The target was thymidine kinase from Betaproteobacteria.

Target sequence: MAKLFWRYGAMAAGKTLALLGVAHNYERLGRAVLIYTAQLDDRYGEGVVGTRLGLQRPARTFTPQTRFEAADIPEGTACVLFDEAQFLTTPQVRELHRIAVLHGVPVICYGLRTDFQGNGFEGAAALGLLADQIEELKTVCGCGRKASFNVRMDAEGRRVREGEQVSIGGDAQYHAACPYSFYTEQCKP

Starting minibinder: GPYEEFMEKIVKIYLKMLAKGNIEAIDKFFAAIRPMQSDGGYEVMTEEEMQAFLDELEEILNN

Predicted complex (target, then binder):
């Protein structure tokens, strides 16, 4: 019986490398993978999983209206991978769990647990409840402590503590932060 | 910061492996990275340890 996996982390590059590593492992054995990312995340072009350093991989896109059915998975697909899975809806997470359990294809979801304000995402909450295996991808704060949060910075390098959960077209930058730095803008001495 | 720079360098090494089409190097790269992704291996690394790890990845790239 295949599983639904939830792998969350604070650093985008860490999540992307983890996803690509899984894809590589299947593909080197001649096994096909299917990759999805959120349509609203078009920083690297529509249907691309990537980083700002030029690492890119083509992917299908999803929106809150996308339906996930076993019939949509090409025959011979060994694994389904999701990036930006925090943007899934609760019904979509249930659909993916049914695919894993009933169709026998592992579904591995990567994403953020919380936004820059520490608020949840619907998909992250649903994955936290429904996933058969949950793993945190560890990231390190600038102070050397575990970073479990993302923080948003404006163009002048100042902390942004309020705003829309998704910043479209802005100059915002995100950094991983330990819990202390998340609340204080400084790492504990 | 130092850890963001560390991750950037790791990605750049990976991109060089892709550009060369060196499948064996890519296999070794992900084998080296996997413990850090699953076990929190990035945590508690000193700058010296980070550099040693980058040197290991460069050896993989160049062999």
């Amino acid at each position: 019986m295949a599983k639904l996996f939830w792998r969350y982390g604070a650093m985008a590059a860490g999540k992307t490398l983890a996803l690509l590593g899984v894809a590589h492992n299947y593909e080197r054995l001649g096994r096909a993978v299917l990759i999805y990312t959120a349509q609203l995340d078009d920083r690297y072009g529509e249907g691309v999983v990537g980083t700002r350093l030029g690492l890119q991989r083509p992917a299908r896109t999803f929106t809150p209206q996308t339906r996930f059915e076993a019939a949509d998975i090409p025959e011979g697909t060994a694994c389904v991978l999701f990036d930006e899975a925090q943007f899934l809806t609760t019904p979509q997470v249930r659909e993916l769990h049914r695919i894993a359990v009933l169709h026998g294809v592992p579904v591995i979801c990567y994403g953020l647990r919380t936004d820059f304000q520490g608020n949840g995402f619907e998909g992250a909450a649903a994955l936290g409840l429904l996933a058969d295996q949950i793993e945190e991808l560890k990231t390190v704060c600038g102070c050397g402590r575990k970073a479990s949060f993302n923080v948003r910075m404006d163009a002048e390098g100042r902390r942004v503590r309020e705003g829309e959960q998704v910043s479209i077209g802005g100059d915002a930058q995100y950094h991983a932060a330990c819990p202390y730095s998340f609340y204080t803008e400084q790492c504990k001495p | 910061g130092p850890y963001e720079e560390f991750m950037e360098k790791i990605v750049k090494i990976y991109l060089k492996m892709l550009a060369k089409g060196n499948i064996e190097a890519i296999d070794k790269f992900f084998a080296a990275i996997r413990p850090m992704q699953s076990d929190g291996g990035y945590e508690v690394m000193t700058e010296e340890e980070m550099q040693a790890f980058l040197d290991e990845l460069e050896e993989i790239l160049n062999n």

Every structure and binding outcome here was computed, and none was measured.

The binder with Y3S/I26N was predicted to underperform the starting design. Binder Tyr3 had rested against target Val140, and binder Ile26 against target His24. The smaller, polar replacements left no reliable pose. Lost nonpolar contact was a plausible cause, though neither edit was tested alone.

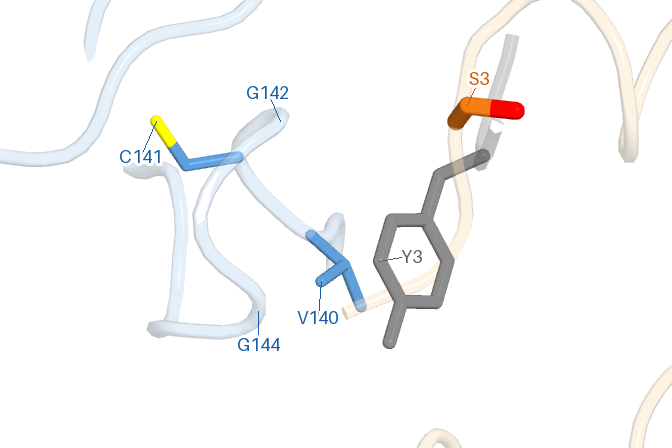
Y3S laid onto the earlier pose near target Val140 and Cys141, with the old side chain gray, the new one orange and target residues blue. Only one of the repeated predictions is pictured each time, with dashes for its possible hydrogen bonds; the text goes by what most predictions agree on, which may be fewer bonds.

Compared with the current lead, still the starting design, the R34F candidate showed a loss of predicted affinity. Arg34, in the binder's second helix, had made no consistent target contact, and the variant could not be placed with confidence, so contacts did not explain the loss.

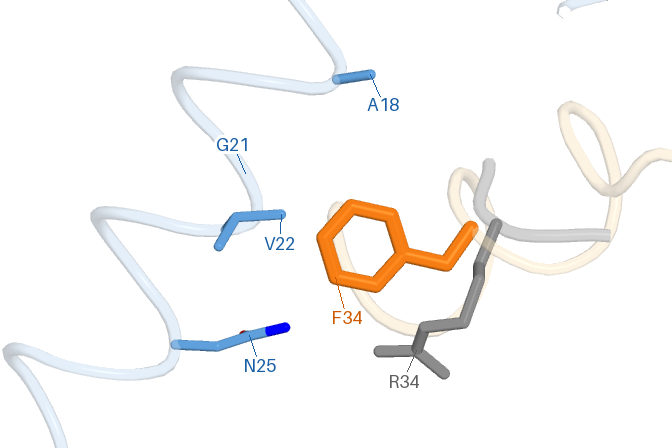
R34F beside target Ala18, Gly21, Val22 and Asn25.

Applied to the current lead, D27N/F30N disfavored modelled binding. Binder Asp27 had formed a hydrogen bond with target His24 and a salt bridge with Arg28, while binder Phe30 lay across target Leu20, Gly21 and His24. Removing both a charge and an aromatic ring probably loosened the hold on this target helix, and the pose became uncertain.

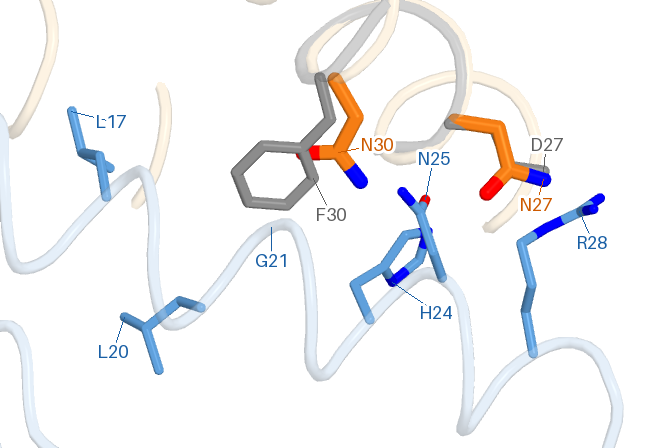
D27N/F30N laid onto the earlier pose near target Leu20, Gly21, His24 and Arg28.

With E43P, binding was expected to stay about level with the current lead. Glu43, in a binder loop, had only grazed target Lys138 and Val140, so there may have been little to lose. The candidate had no dependable pose and was not kept.

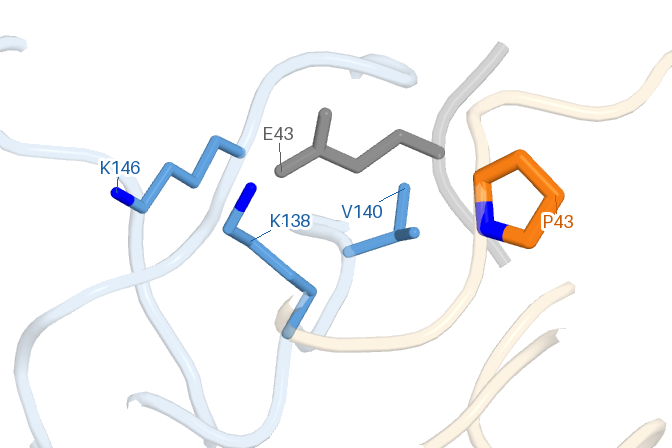
E43P laid onto the earlier pose near target Lys138, Val140 and Lys146.

The binder with M45D was predicted to outbind the current lead by a wide margin. Binder loop residue Met45 had lacked a steady partner, whereas Asp45 formed a salt bridge with target Lys138. Binder Tyr3 also gained contact with target Thr139. Pairing an acid with the lysine probably helped anchor the loop. This candidate became the current lead.

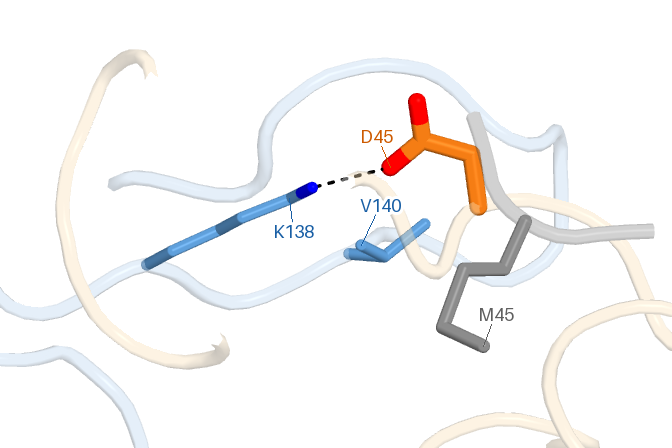
M45D beside target Lys138 and Val140.

Against that new lead, the binder carrying D27N showed a large loss of computed affinity. Asparagine kept the size of binder Asp27 but lacked the charge for its salt bridge with target Arg28, and no trustworthy pose emerged. This suggested that the charge mattered, although the hydrogen bond to target His24 might also have suffered.

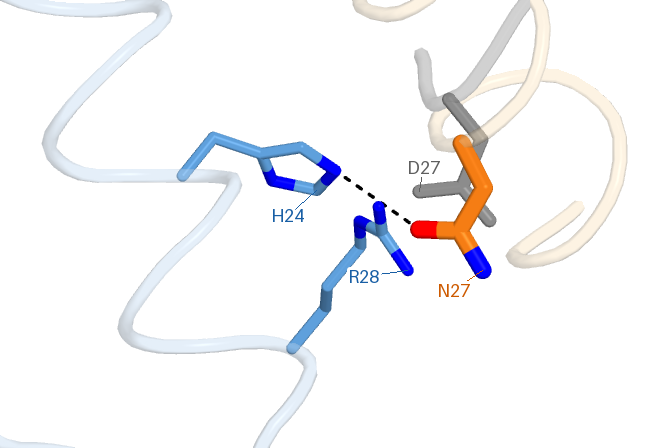
D27N beside target His24 and Arg28.

Q37N strongly disfavored predicted binding. Gln37, in the binder's second helix, had hydrogen-bonded to the backbone of target Gly14 and paired its own backbone with that of target Lys138. Asparagine, one methylene shorter, may have been unable to reach Gly14, but the pose was too uncertain to confirm this.

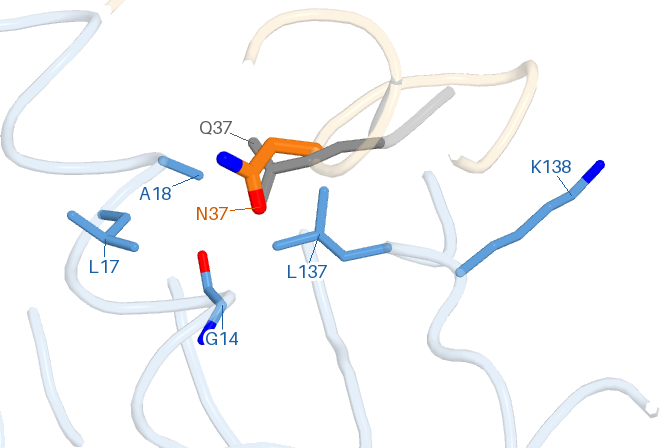
Q37N beside target Gly14, Ala18 and Lys138.

With P2S, binding was expected to decrease relative to the current lead. Binder Pro2 had brushed target Gly142, and serine made no lasting contact. So faint a contact explained little; proline's rigidity may have helped set the start of the binder's first helix.

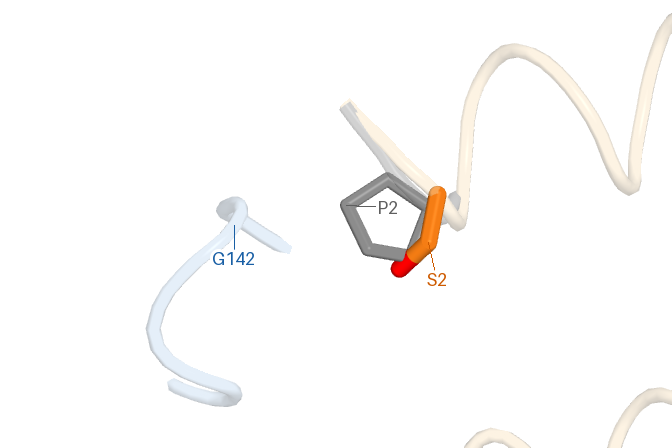
P2S beside target Gly142.

The binder with F30Y/D45S was predicted to fall far short of the current lead. One edit added a hydroxyl to the ring lying against target Leu20, Gly21 and His24, and the other removed the charge paired with target Lys138. No reliable pose resulted. Burying a polar group or losing the salt bridge could each have been responsible.

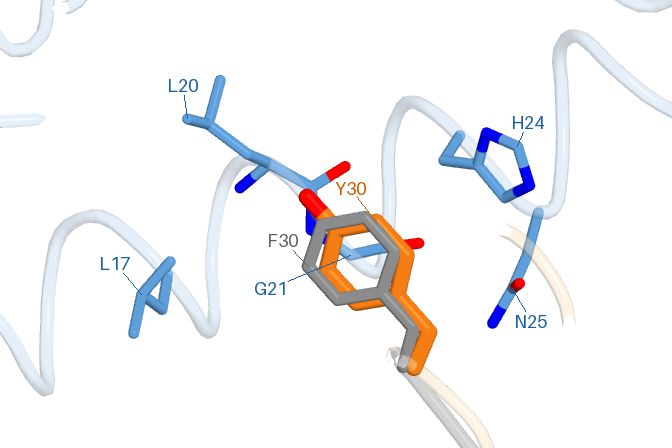
F30Y laid onto the earlier pose near target Leu17, Leu20, Gly21 and His24.

Compared with the current lead, the Q37L candidate showed a gain in predicted affinity. Binder Leu37 gave up the hydrogen bond to target Gly14, settled against target Ala18 and kept the backbone pairing with target Lys138. Since the similarly sized asparagine had fared poorly, nonpolar packing seemed the likely advantage. The edit was carried forward.

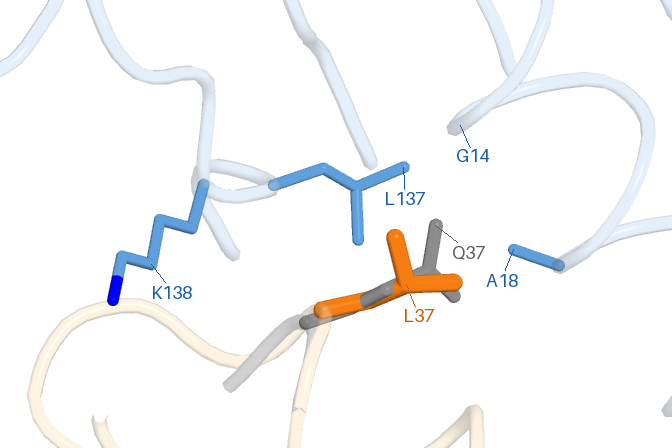
Q37L beside target Gly14, Ala18, Leu137 and Lys138.

Applied to this lead, I10Y sharply disfavored modelled binding. Ile10, in the binder's first helix, had only skimmed target Leu17, and the variant could not be positioned reliably. The larger ring may have crowded the interface or the binder's own helices, but the contacts left this unresolved.

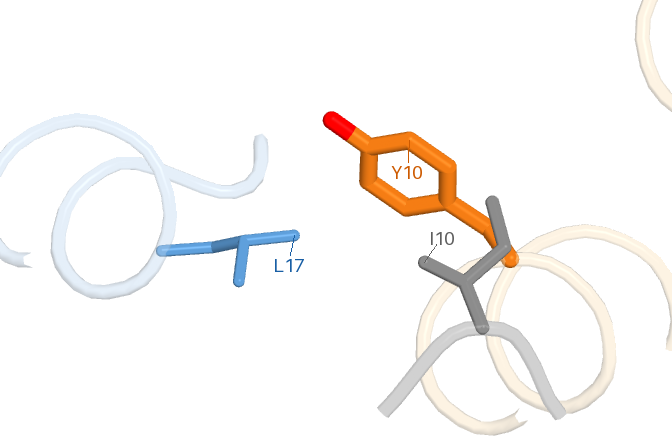
I10Y beside target Leu17.

Once G1N was introduced, binding was expected to increase. Binder Gly1 had held no steady contact, while Asn1 hydrogen-bonded to the backbone of target Val140 and lay against Gly142. Elsewhere, binder Ile33 and Leu37 met target Leu17, and binder Asp39 paired backbones with target Glu136. The benefit may therefore have extended beyond the terminus. This became the current lead.

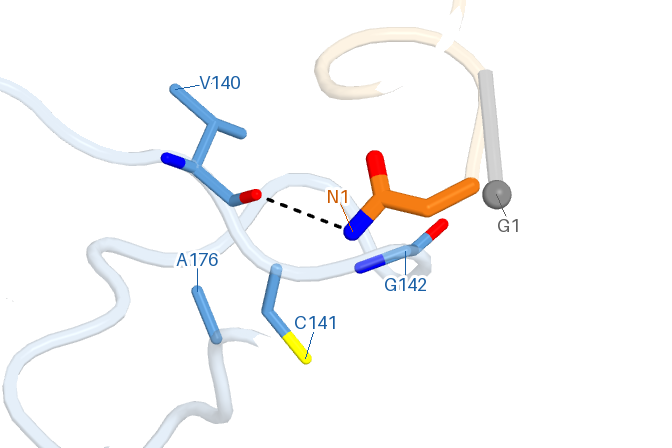
G1N beside target Val140, Cys141, Gly142 and Ala176.

The binder with E43P/E49Q was predicted to outbind the current lead. Binder Glu43 had by then formed a salt bridge with target Lys138, which Pro43 only grazed. Position 49, in the binder's third helix, had no consistent contact before or after. Binder Phe30 gained contact with target Leu17, binder Leu37 with target Gly14, and binder Tyr42 made a backbone hydrogen bond to target Lys138. Meanwhile, binder Asn1 lost its hold on target Val140 and Gly142, and binder Glu4 lost a hydrogen bond to the backbone of target Ala176.

Proline may have stiffened the loop in a useful shape, but E43P alone had been about neutral in the starting design, so neither edit could take the credit. Both were carried forward.

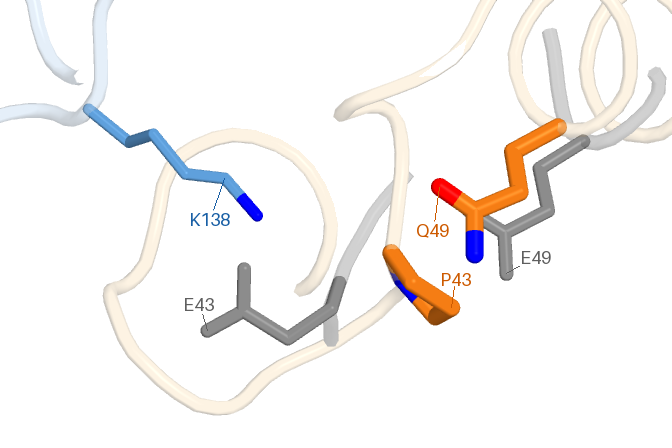
E43P/E49Q shown with target Lys138.

Relative to the updated lead, the binder carrying E4V/D39G showed a large loss of computed affinity. Binder Val4 still touched target Met11 but lacked glutamate's packing and hydrogen bond with target His175. Binder Gly39 escaped the like charge of target Glu136, but lost the salt bridge with Lys146 and only brushed Lys138. The newly gained contacts of binder Phe30 and Tyr42 also disappeared. Either lost polar interaction, or a more flexible loop, could have contributed.

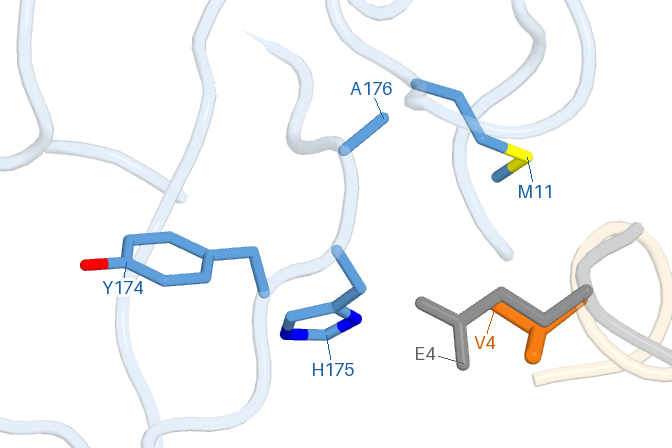
E4V beside target Met11, Tyr174, His175 and Ala176.

D45F strongly disfavored predicted binding. In the current lead, binder Asp45 only skimmed target Val140 and Gly144, and phenylalanine found no steady partner. Binder Tyr3 lost target Thr139 and binder Phe30 lost target Leu17, although binder Val11 reached Leu17 and binder Glu4 regained its bond to target Ala176. With the Asp45 salt bridge already absent, the result suggested that this loop position also suited a small acid better than a large hydrophobic group.

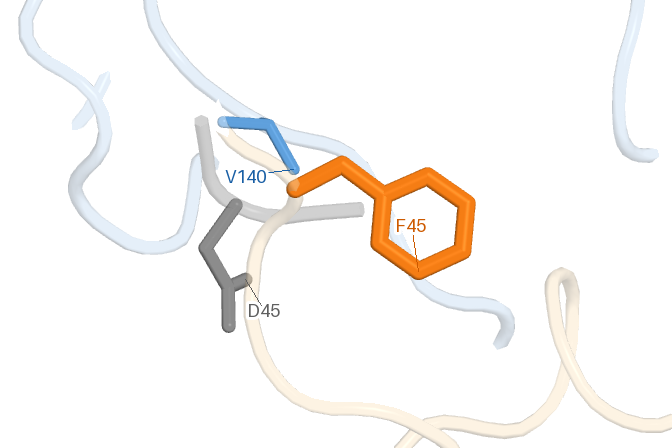
D45F beside target Val140.

With D39E, binding was expected to decrease. Binder Glu39 kept the salt bridge with target Lys146 and added packing against it, but remained close to the negative charge of target Glu136. Binder Phe30 again lost target Leu17. The extra methylene may have shifted how the binder sat.

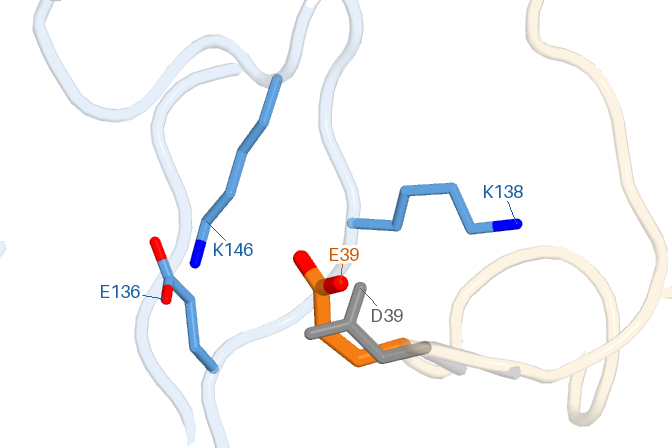
D39E beside target Glu136, Lys138 and Lys146.

The binder with N1D/M36W was predicted to underperform the current lead by a wide margin. Binder position 1 made only glancing contacts around target Gly142 in either form. Binder Met36 had made a backbone hydrogen bond to target Lys138, which Trp36 scarcely reached. Binder Asp45 regained its salt bridge with Lys138, but binder Glu4 lost target Met11 and binder Phe30 lost target Leu17. Tryptophan's bulk may have displaced the backbone, though the added terminal charge could not be ruled out.

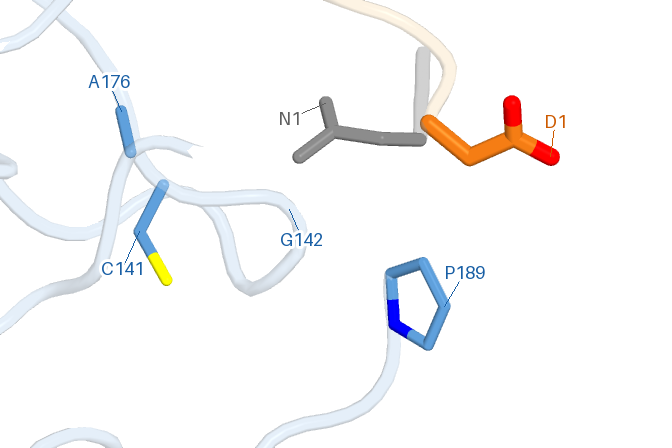
N1D beside target Cys141, Gly142, Ala176 and Pro189.

The best design overall carried G1N/Q37L/E43P/M45D/E49Q. It was predicted to bind far better than the starting design, and its interface was modelled with confidence.

Final sequence: NPYEEFMEKIVKIYLKMLAKGNIEAIDKFFAAIRPMLSDGGYPVDTEEQMQAFLDELEEILNN

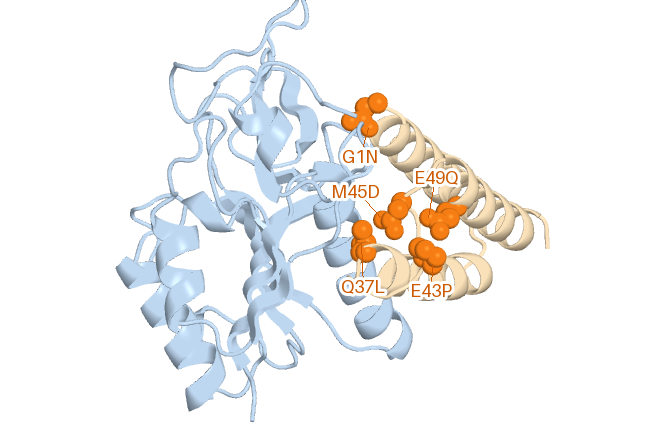
The whole final complex, with the target pale blue, the binder pale orange and side chains that differ from the start as orange spheres.

Taken together, the predictions favored a nonpolar binder face bordered by specific polar contacts. On the binder's first helix, Tyr3 and Met7 covered the patch around target Met11, while binder Val11, Tyr14 and Leu15 gathered at target Leu55. On the second, Ile26, Phe29 and Phe30 lay along the target helix from Leu17 to His24. Leucine was preferred to either amide at binder position 37, against target Gly14 and Ala18.

Among the polar contacts, the predictions favored a negative charge at binder position 27 for target Arg28, and the shorter acid at binder position 39 for target Lys146. Binder position 45 did best with aspartate, even though its salt bridge came and went. The final model also paired binder Glu4 with target His175 and binder Arg34 with target Glu135, and held target Lys138 through backbone hydrogen bonds from binder Met36, Leu37 and Tyr42.

In the binder, the predictions argued against neutralizing Asp27, lengthening Asp39, exchanging Pro2 for serine, or placing aromatic rings at positions 10, 34 and 45. Substitutions at Tyr3, Glu4, Ile26, Phe30 and Met36 also looked unfavorable, but that evidence came only from paired edits.